User: The target is ubiquitin-conjugating enzyme E2 from Catovirus.

Target sequence: MIPRNIQLIDELEESMKGKYGEVSFGVLDNDITLTNWQGSIITNKGDIIEFTFVCEMNYPMTPPKITFNINNQNNYITKICLNDGTLKNDVKEKLDWKSNHTIGEYLTRIKRMIDN

Starting minibinder: SNRNIIKLIKALLKAIRDILENGEVDEETRETLEEVEDILEELLEFVEEGLDDIDKKLIRRIKTYLKMIVDYIFKYANEEFVEEIEEEEEKVFN

The predicted pose of the binder on its target:
């Protein structure tokens, strides 16, 4: 069993290397518990969607808890998130998080939903 | 070697326990240190159980995380713990 924070270091490094293309993320405010994160998605139309997420201490048993920055009034984001910036329930059900999933893959699936 | 990683983790744990017992840190920092202590105890058990069988890629990631913790702990630790950690850090990263 790989410790949570070692798995999260791997995921951070993959993002820094550009593995996920127009999806990127990193640790917020140098949080050494690797709990608070920030990221961005560049849509196919070139829009930049910013968000934060929380990896709870039982990650990967629970998904990243994402909050989108809705102040930009982006039409794409209102289709997948509530007024508070969190994901709609039907979106979370479609994503269907499993403990062997990764942050980058999860966010890439969200980008696909935005671009469709 | 992986034994040097174990020594570094133990030095970090000693420093954290001293800060928690004897230091004056705010509640947020105390909560972070308590969480980091738990993380390091789990990591120590993982490395001790795996020893030489741990994948090299995984060892590098452990070292990356330990460096972050070293840098954080140096903000709060007394000089004697800093010196011990620096000595063990040199063996791990050089």
């Amino acid at each position: 069993m790989i410790p949570r924070n070692i798995q999260l270091i791997d995921e951070l490094e993959e993002s820094m290397k550009g593995k996920y293309g127009e999806v990127s993320f990193g640790v917020l405010d140098n949080d050494i518990t690797l709990t608070n994160w920030q990221g961005s998605i560049i849509t196919n139309k070139g829009d930049i969607i910013e968000f934060t997420f929380v990896c709870e201490m039982n990650y990967p048993m629970t998904p990243p808890k994402i909050t989108f920055n809705i102040n930009n009034q982006n039409n794409y984001i209102t289709k997948i998130c509530l007024n508070d910036g969190t994901l709609k329930n039907d979106v979370k059900e479609k994503l269907d998080w499993k403990s062997n999933h990764t942050i980058g893959e999860y966010l890439t699936r969200i980008k696909r939903m935005i671009d469709n | 070697s992986n034994r040097n990683i174990i020594k570094l983790i133990k030095a970090l744990l000693k420093a954290i326990r001293d800060i928690l017992e004897n230091g004056e840190v705010d509640e947020e920092t105390r909560e972070t240190l308590e969480e980091v202590e738990d993380i390091l105890e789990e990591l120590l058990e993982f490395v001790e159980e795996g020893l030489d069988d741990i994948d090299k890629k995984l060892i590098r990631r452990i070292k990356t995380y330990l460096k972050m913790i070293v840098d954080y702990i140096f903000k709060y630790a007394n000089e004697e713990f800093v010196e011990e950690i620096e000595e063990e850090e040199e063996k791990v990263f050089n």

Advisor: Every structure and outcome here comes from computational prediction, with no lab measurement behind it.

User: Binder Leu58, on helix 3, rests against the target's Ile2 and Ile6. Does Leu58→Thr raise, lower or preserve predicted binding?

Advisor: It raises it, so this candidate becomes the template, the design that substitutions are made in and compared with. Thr58 only grazes those isoleucines, while binder Phe46 now reaches target Ile2. The smaller side chain may let its neighbor settle closer.

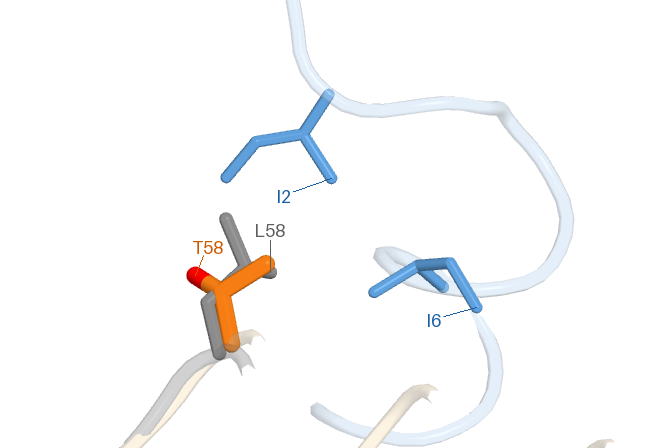
Leu58→Thr beside target Ile2 and Ile6, with the old side chain gray, the new one orange and target residues blue. Each close-up shows one of several predicted models, with close polar atoms joined by dashes; the text counts only contacts that most of the models share.

User: Binder Arg61, on helix 3, lies against target Ile9 and Asp10 and forms salt bridges with Asp10 and Glu13. How is predicted binding affected by Arg61→Leu?

Advisor: Positively, and Leu61 joins Thr58 in the template. It gives up the salt bridges but covers target Ile6 as well as Ile9 and Asp10. Binder Lys57 takes over pairing with Asp10, and binder Ile69 meets target Ile32. Leucine probably suits the two nonpolar isoleucines better, while the lysine makes up for some lost charge pairing.

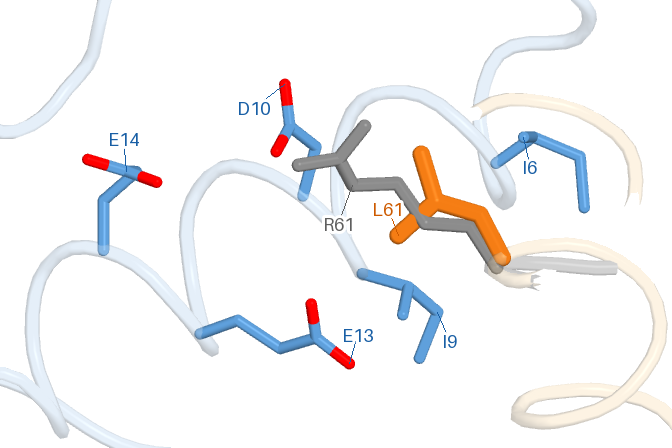
Arg61→Leu with target Ile6, Ile9, Asp10, Glu13 and Glu14.

User: Binder Phe46, on helix 2, covers target Ile2 and Pro3. Is Phe46→Thr predicted to be good or bad for binding?

Advisor: Bad, so the template keeps Phe46. Threonine holds on to Pro3 but loses Ile2, and binder Ile69 leaves target Ile32. It is probably too short to span this nonpolar stretch near the target's N-terminus.

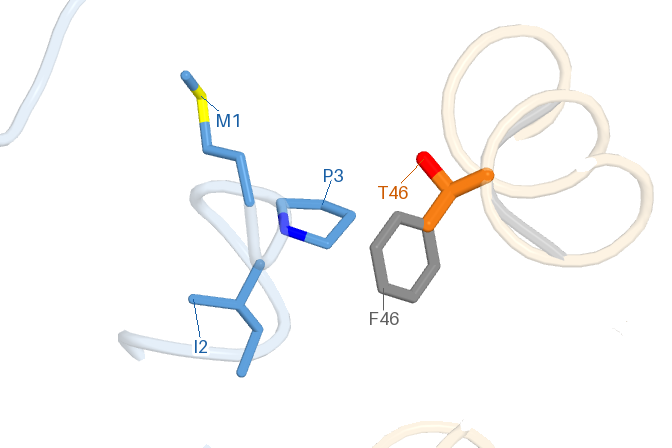
Phe46→Thr with target Met1, Ile2 and Pro3.

User: Binder Leu43, on helix 2, touches target Ile6. Does Leu43→Ile raise, lower or preserve modelled binding?

Advisor: It preserves it, and Leu43 stays. Isoleucine touches both Pro3 and Ile6 of the target. Binder Glu42 also reaches Pro3, and binder Glu35 hydrogen-bonds to target Thr35. These additions bring no clear benefit, perhaps because the two similar side chains do much the same job.

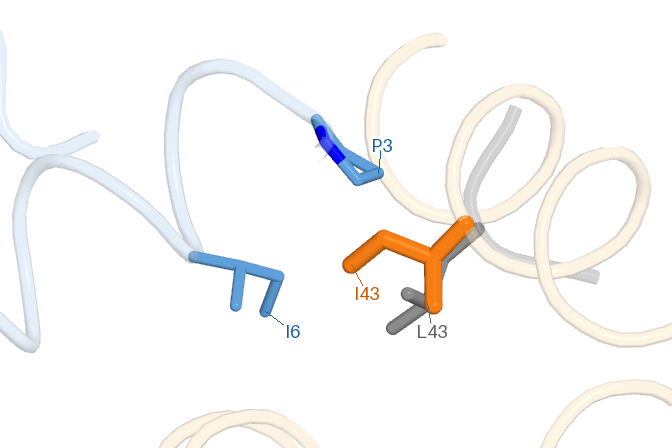
Leu43→Ile with target Pro3 and Ile6.

User: Binder Arg60, on helix 3, makes a salt bridge with target Glu13. What does Arg60→Asn do to predicted binding?

Advisor: Very little, and the template is unchanged. The short, neutral asparagine makes no lasting contact with the target. The bridge seems dispensable, as charge pairs often are when water competes for both partners.

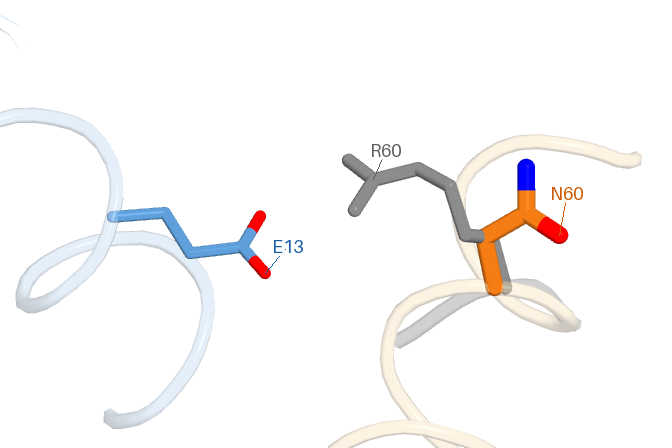
Arg60→Asn with target Glu13.

User: Binder Glu89, on helix 4, has no consistent contact with the target. Is Glu89→Ala good or bad for predicted binding?

Advisor: Neither, so Glu89 remains. Alanine makes no such contact either, and the position is probably too far from the interface to matter.

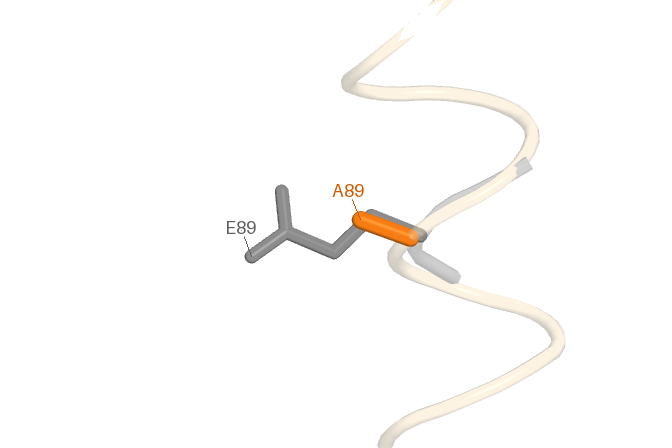
Glu89→Ala, with no target residue near enough to be drawn.

User: Take binder Arg60 again, paired with target Glu13. Does Arg60→Gln raise, lower or preserve computed binding?

Advisor: It preserves it, and Arg60 stays. Glutamine finds no stable partner on the target, and binder Ile69 loses target Ile32. A second neutral replacement with little effect supports the idea that this salt bridge contributes little.

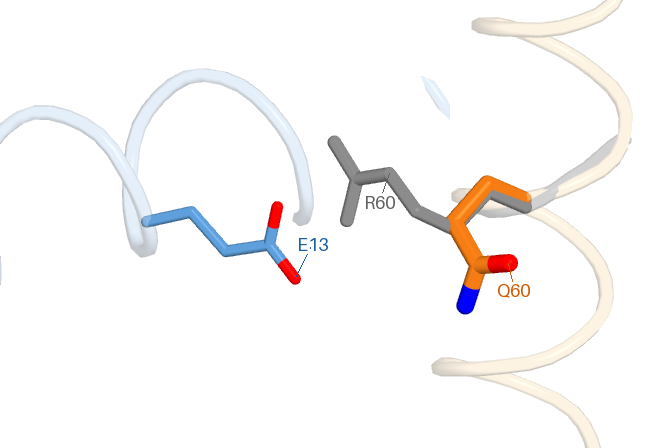
Arg60→Gln with target Glu13.

User: Binder Ile69, on helix 3, leans on Ile32 in a target loop. How is modelled binding affected by Ile69→Val?

Advisor: It isn't, really, and the template keeps Ile69. Valine, a carbon shorter, no longer stays in touch with the target, and binder Tyr65 loses target Ile6. Binder Thr32, Val36 and Tyr72 still surround target Ile32, which may make one more neighbor unnecessary.

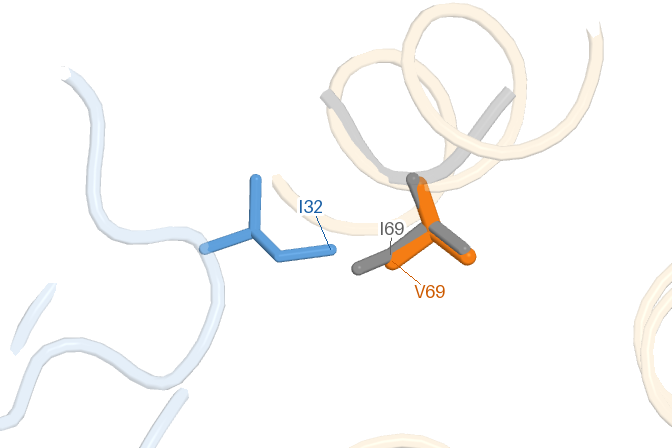
Ile69→Val with target Ile32.

User: Binder Ile39, on helix 2, sits against target Asn5, Thr33 and Met57. Is Ile39→Ser expected to help or hurt binding?

Advisor: Neither, so Ile39 stays. Serine trades that packing for a hydrogen bond to Asn5, and binder Glu42 reaches target Pro3. Binder Thr32 loses target Ile32, while binder Tyr65 loses target Leu34 and its hydrogen bond to the Ile32 backbone. The gains may offset the losses on this partly polar surface.

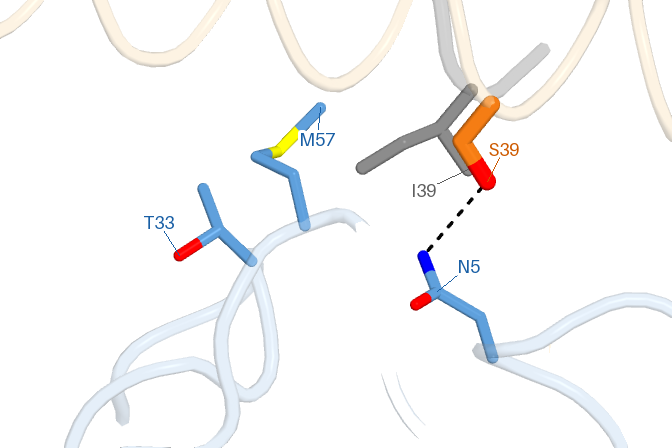
Ile39→Ser with target Asn5, Thr33 and Met57.

User: From the same binder Ile39, against target Asn5, Thr33 and Met57, does Ile39→Tyr raise, lower or preserve predicted binding?

Advisor: It preserves it, leaving the template as it is. Tyrosine lies along target Arg4, Asn5 and Thr33 and hydrogen-bonds to Arg4, but loses Met57. Binder Thr32 gains target Thr33, binder Glu42 gains target Pro3, and binder Glu35 hydrogen-bonds to target Thr35. With both serine and tyrosine tolerated, the site seems to demand no particular size.

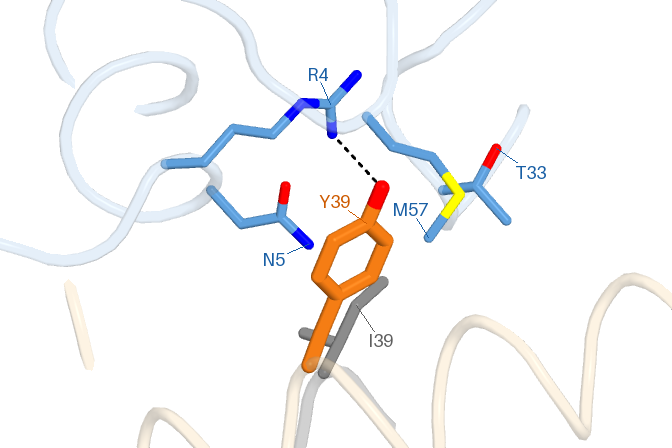
Ile39→Tyr with target Arg4, Asn5, Thr33 and Met57.

User: Back to binder Leu43, which touches target Ile6. How is predicted binding affected by Leu43→Ala?

Advisor: Negatively, so Leu43 is kept. Alanine has no persistent target contact, although binder Glu42 picks up target Pro3 and binder Phe46 picks up target Met1. A lone methyl group probably removes the packing on Ile6 without offering another interaction in its place.

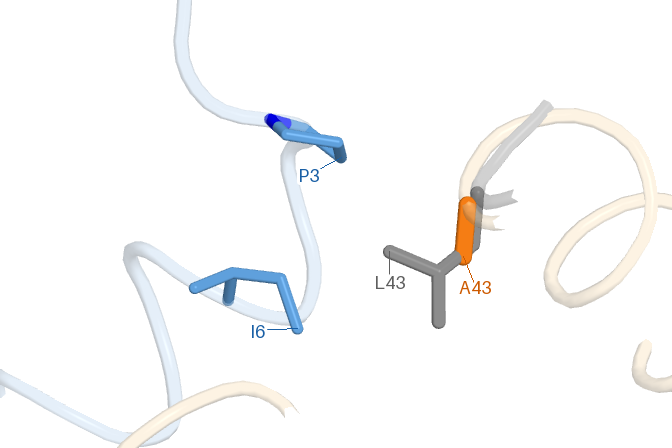
Leu43→Ala with target Pro3 and Ile6.

User: Binder Glu35, on helix 2, rests on target Thr33. Is Glu35→Asp good or bad for computed binding?

Advisor: Neither, and Glu35 remains. Aspartate carries the same charge on a shorter chain and only brushes Thr33, which suggests that close contact here adds little.

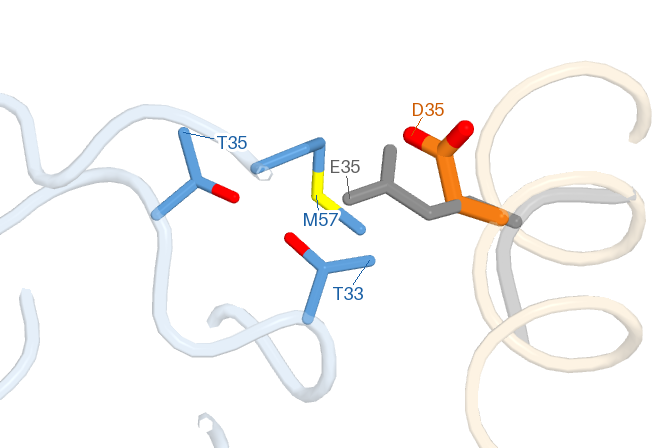
Glu35→Asp with target Thr33, Thr35 and Met57.

User: Binder Tyr72, on helix 3, lies against target Ile32. Does Tyr72→Met raise, lower or preserve modelled binding?

Advisor: It preserves it, and Tyr72 stays. Methionine just skims target Ile32, which binder Thr32 and Val36 also lose, and binder Arg60 comes near the like-charged target Lys17. Those changes look unfavorable, so the contacts don't explain the even result. This end of the interface may simply be forgiving.

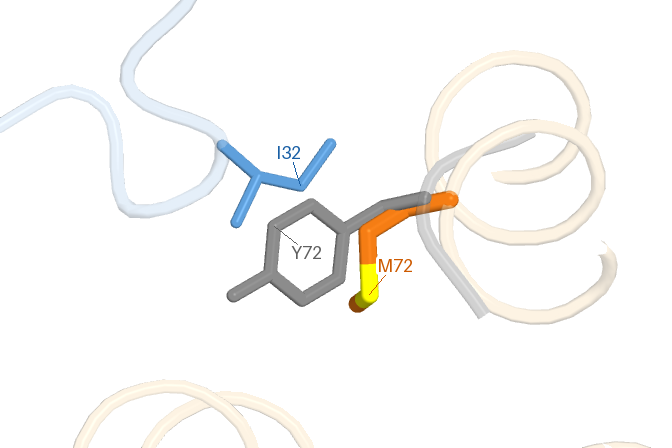
Tyr72→Met with target Ile32.

User: With binder Leu43 against target Ile6, how is predicted binding affected by Leu43→Ser?

Advisor: Hardly at all, and the template keeps leucine. Serine leaves Ile6 and hydrogen-bonds to target Asn5, while binder Tyr65 loses both its own hydrogen bond to Asn5 and its contact with Ile6. Binder Glu42 reaches target Pro3. Small size alone therefore can't explain the alanine result. Serine's hydroxyl may provide compensation that alanine cannot.

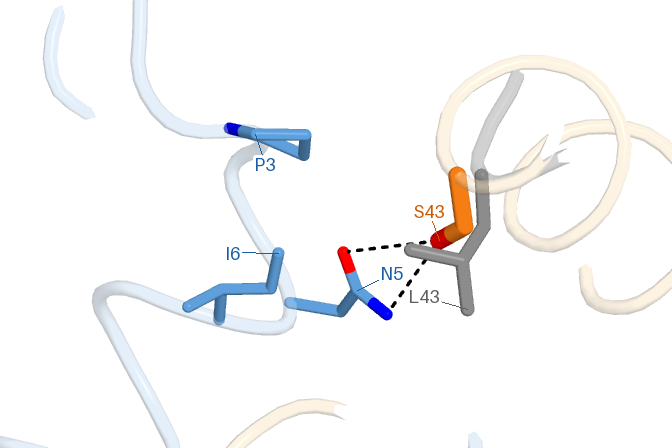
Leu43→Ser with target Pro3, Asn5 and Ile6.

User: Binder Phe46 spans target Ile2 and Pro3. Is Phe46→Gln predicted to be good or bad for binding?

Advisor: Bad, so Phe46 stays. Like threonine, glutamine keeps only Pro3. Binder Ile39, Leu43 and Ile69 also lose target Thr33, Ile6 and Ile32, respectively. Glutamine is longer than threonine, so what both lack is probably a broad nonpolar face.

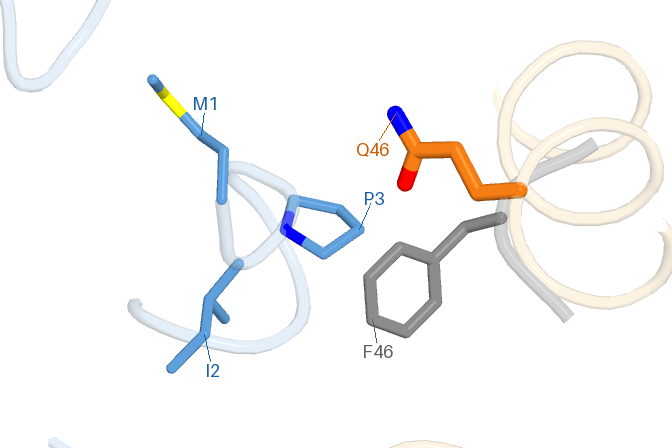
Phe46→Gln with target Met1, Ile2 and Pro3.

User: Binder Leu61 covers target Ile6, Ile9 and Asp10. Does Leu61→Thr raise, lower or preserve computed binding?

Advisor: It lowers it, and Leu61 is retained. Threonine touches the same residues, and the only contact lost is binder Ile69 with target Ile32, so the contacts explain little. Being smaller and partly polar, threonine may bury the isoleucines less well. It also tends to favor a helix less than leucine does.

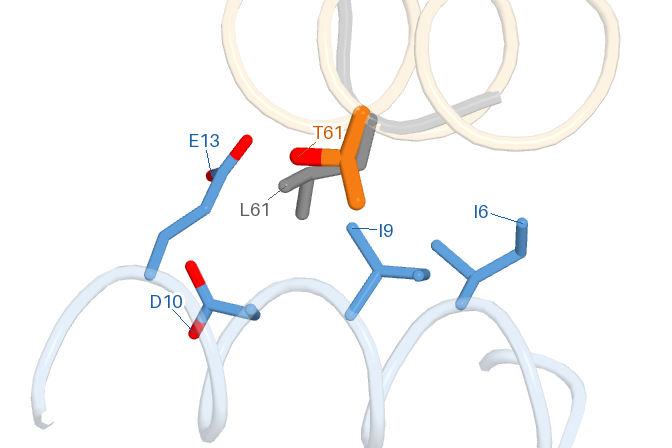
Leu61→Thr with target Ile6, Ile9, Asp10 and Glu13.

User: Return to binder Glu35, resting on target Thr33. How is predicted binding affected by Glu35→Lys?

Advisor: It isn't, really, so Glu35 stays. Lysine rests on Thr33 too. Reversing the charge probably matters little because this neighbor is uncharged and there is no salt bridge to break.

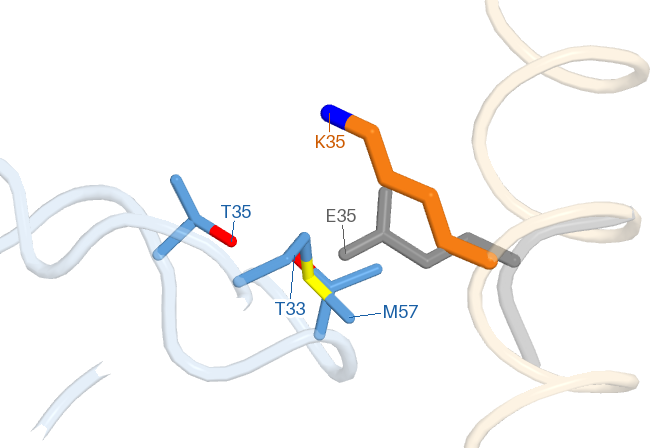
Glu35→Lys with target Thr33, Thr35 and Met57.

User: At that same contact between binder Glu35 and target Thr33, is Glu35→Leu good or bad for modelled binding?

Advisor: Neither, and the template stands. Leucine keeps Thr33 and adds target Met57. Acidic, basic and nonpolar side chains all fare alike here, which suggests a peripheral position.

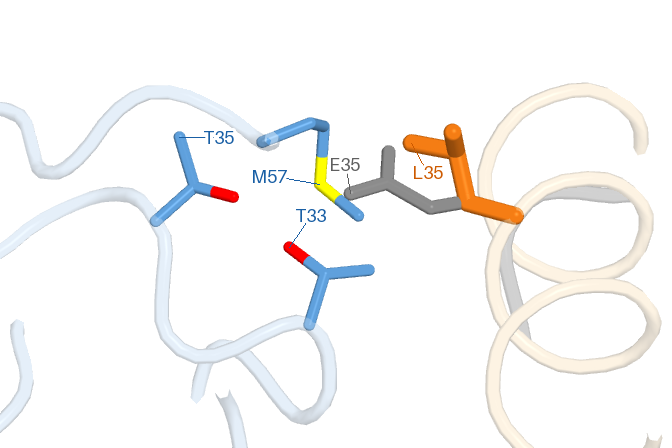
Glu35→Leu with target Thr33, Thr35 and Met57.

User: Consider binder Phe46, over target Ile2 and Pro3. Does Phe46→Trp raise, lower or preserve predicted binding?

Advisor: It preserves it, so phenylalanine remains. Tryptophan covers both residues and hydrogen-bonds to the backbone of target Met1, while binder Ile69 loses target Ile32. Both aromatic residues reach Ile2, unlike threonine and glutamine, so that coverage is probably what counts.

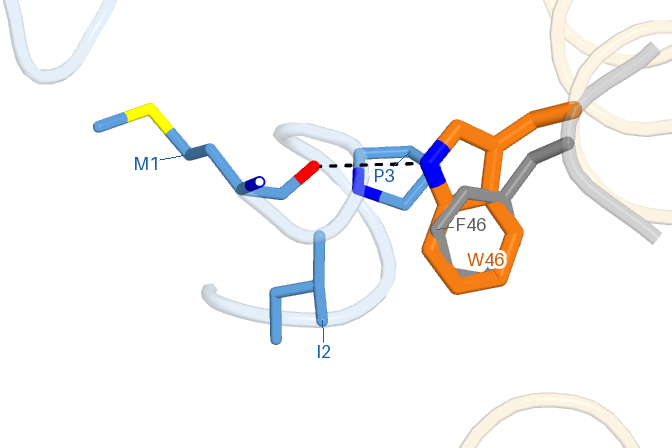
Phe46→Trp with target Met1, Ile2 and Pro3.

User: Which design comes out best overall?

Advisor: The template carrying Leu58→Thr and Arg61→Leu. Its predicted binding is far better than the starting design's, and its interface is modelled with confidence.

Final sequence: SNRNIIKLIKALLKAIRDILENGEVDEETRETLEEVEDILEELLEFVEEGLDDIDKKTIRLIKTYLKMIVDYIFKYANEEFVEEIEEEEEKVFN

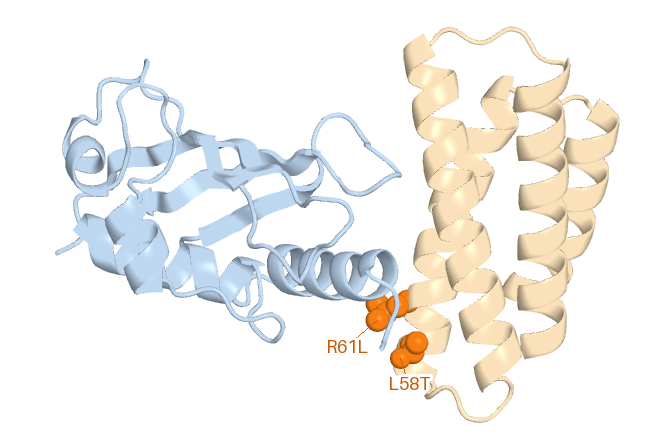
The whole final complex, with the target pale blue, the binder pale orange and the side chains that differ from the start as orange spheres.

User: What does this target want from a binder?

Advisor: The predictions favor nonpolar coverage of the target's Ile2, Pro3, Ile6 and Ile9, supplied by binder helices 2 and 3. On the binder, they favor an aromatic ring at 46, leucine over arginine or threonine at 61, and the smaller threonine over leucine at 58. Position 43 accepts leucine or isoleucine against target Ile6, or serine hydrogen-bonded to target Asn5.

Binder Tyr65 looks central, touching target Asn5, Ile6, Ile9 and Leu34 and hydrogen-bonding to Asn5 and the Ile32 backbone. No candidate replaces it, however, or binder Lys57, which pairs with target Asp10, so their importance is untested.

Binder positions 35, 39, 60, 69 and 72 tolerate the substitutions tried, and extra contacts there bring no clear predicted gain. The predictions argue against threonine or glutamine at 46, alanine at 43, and giving up the leucine at 61 for a polar side chain.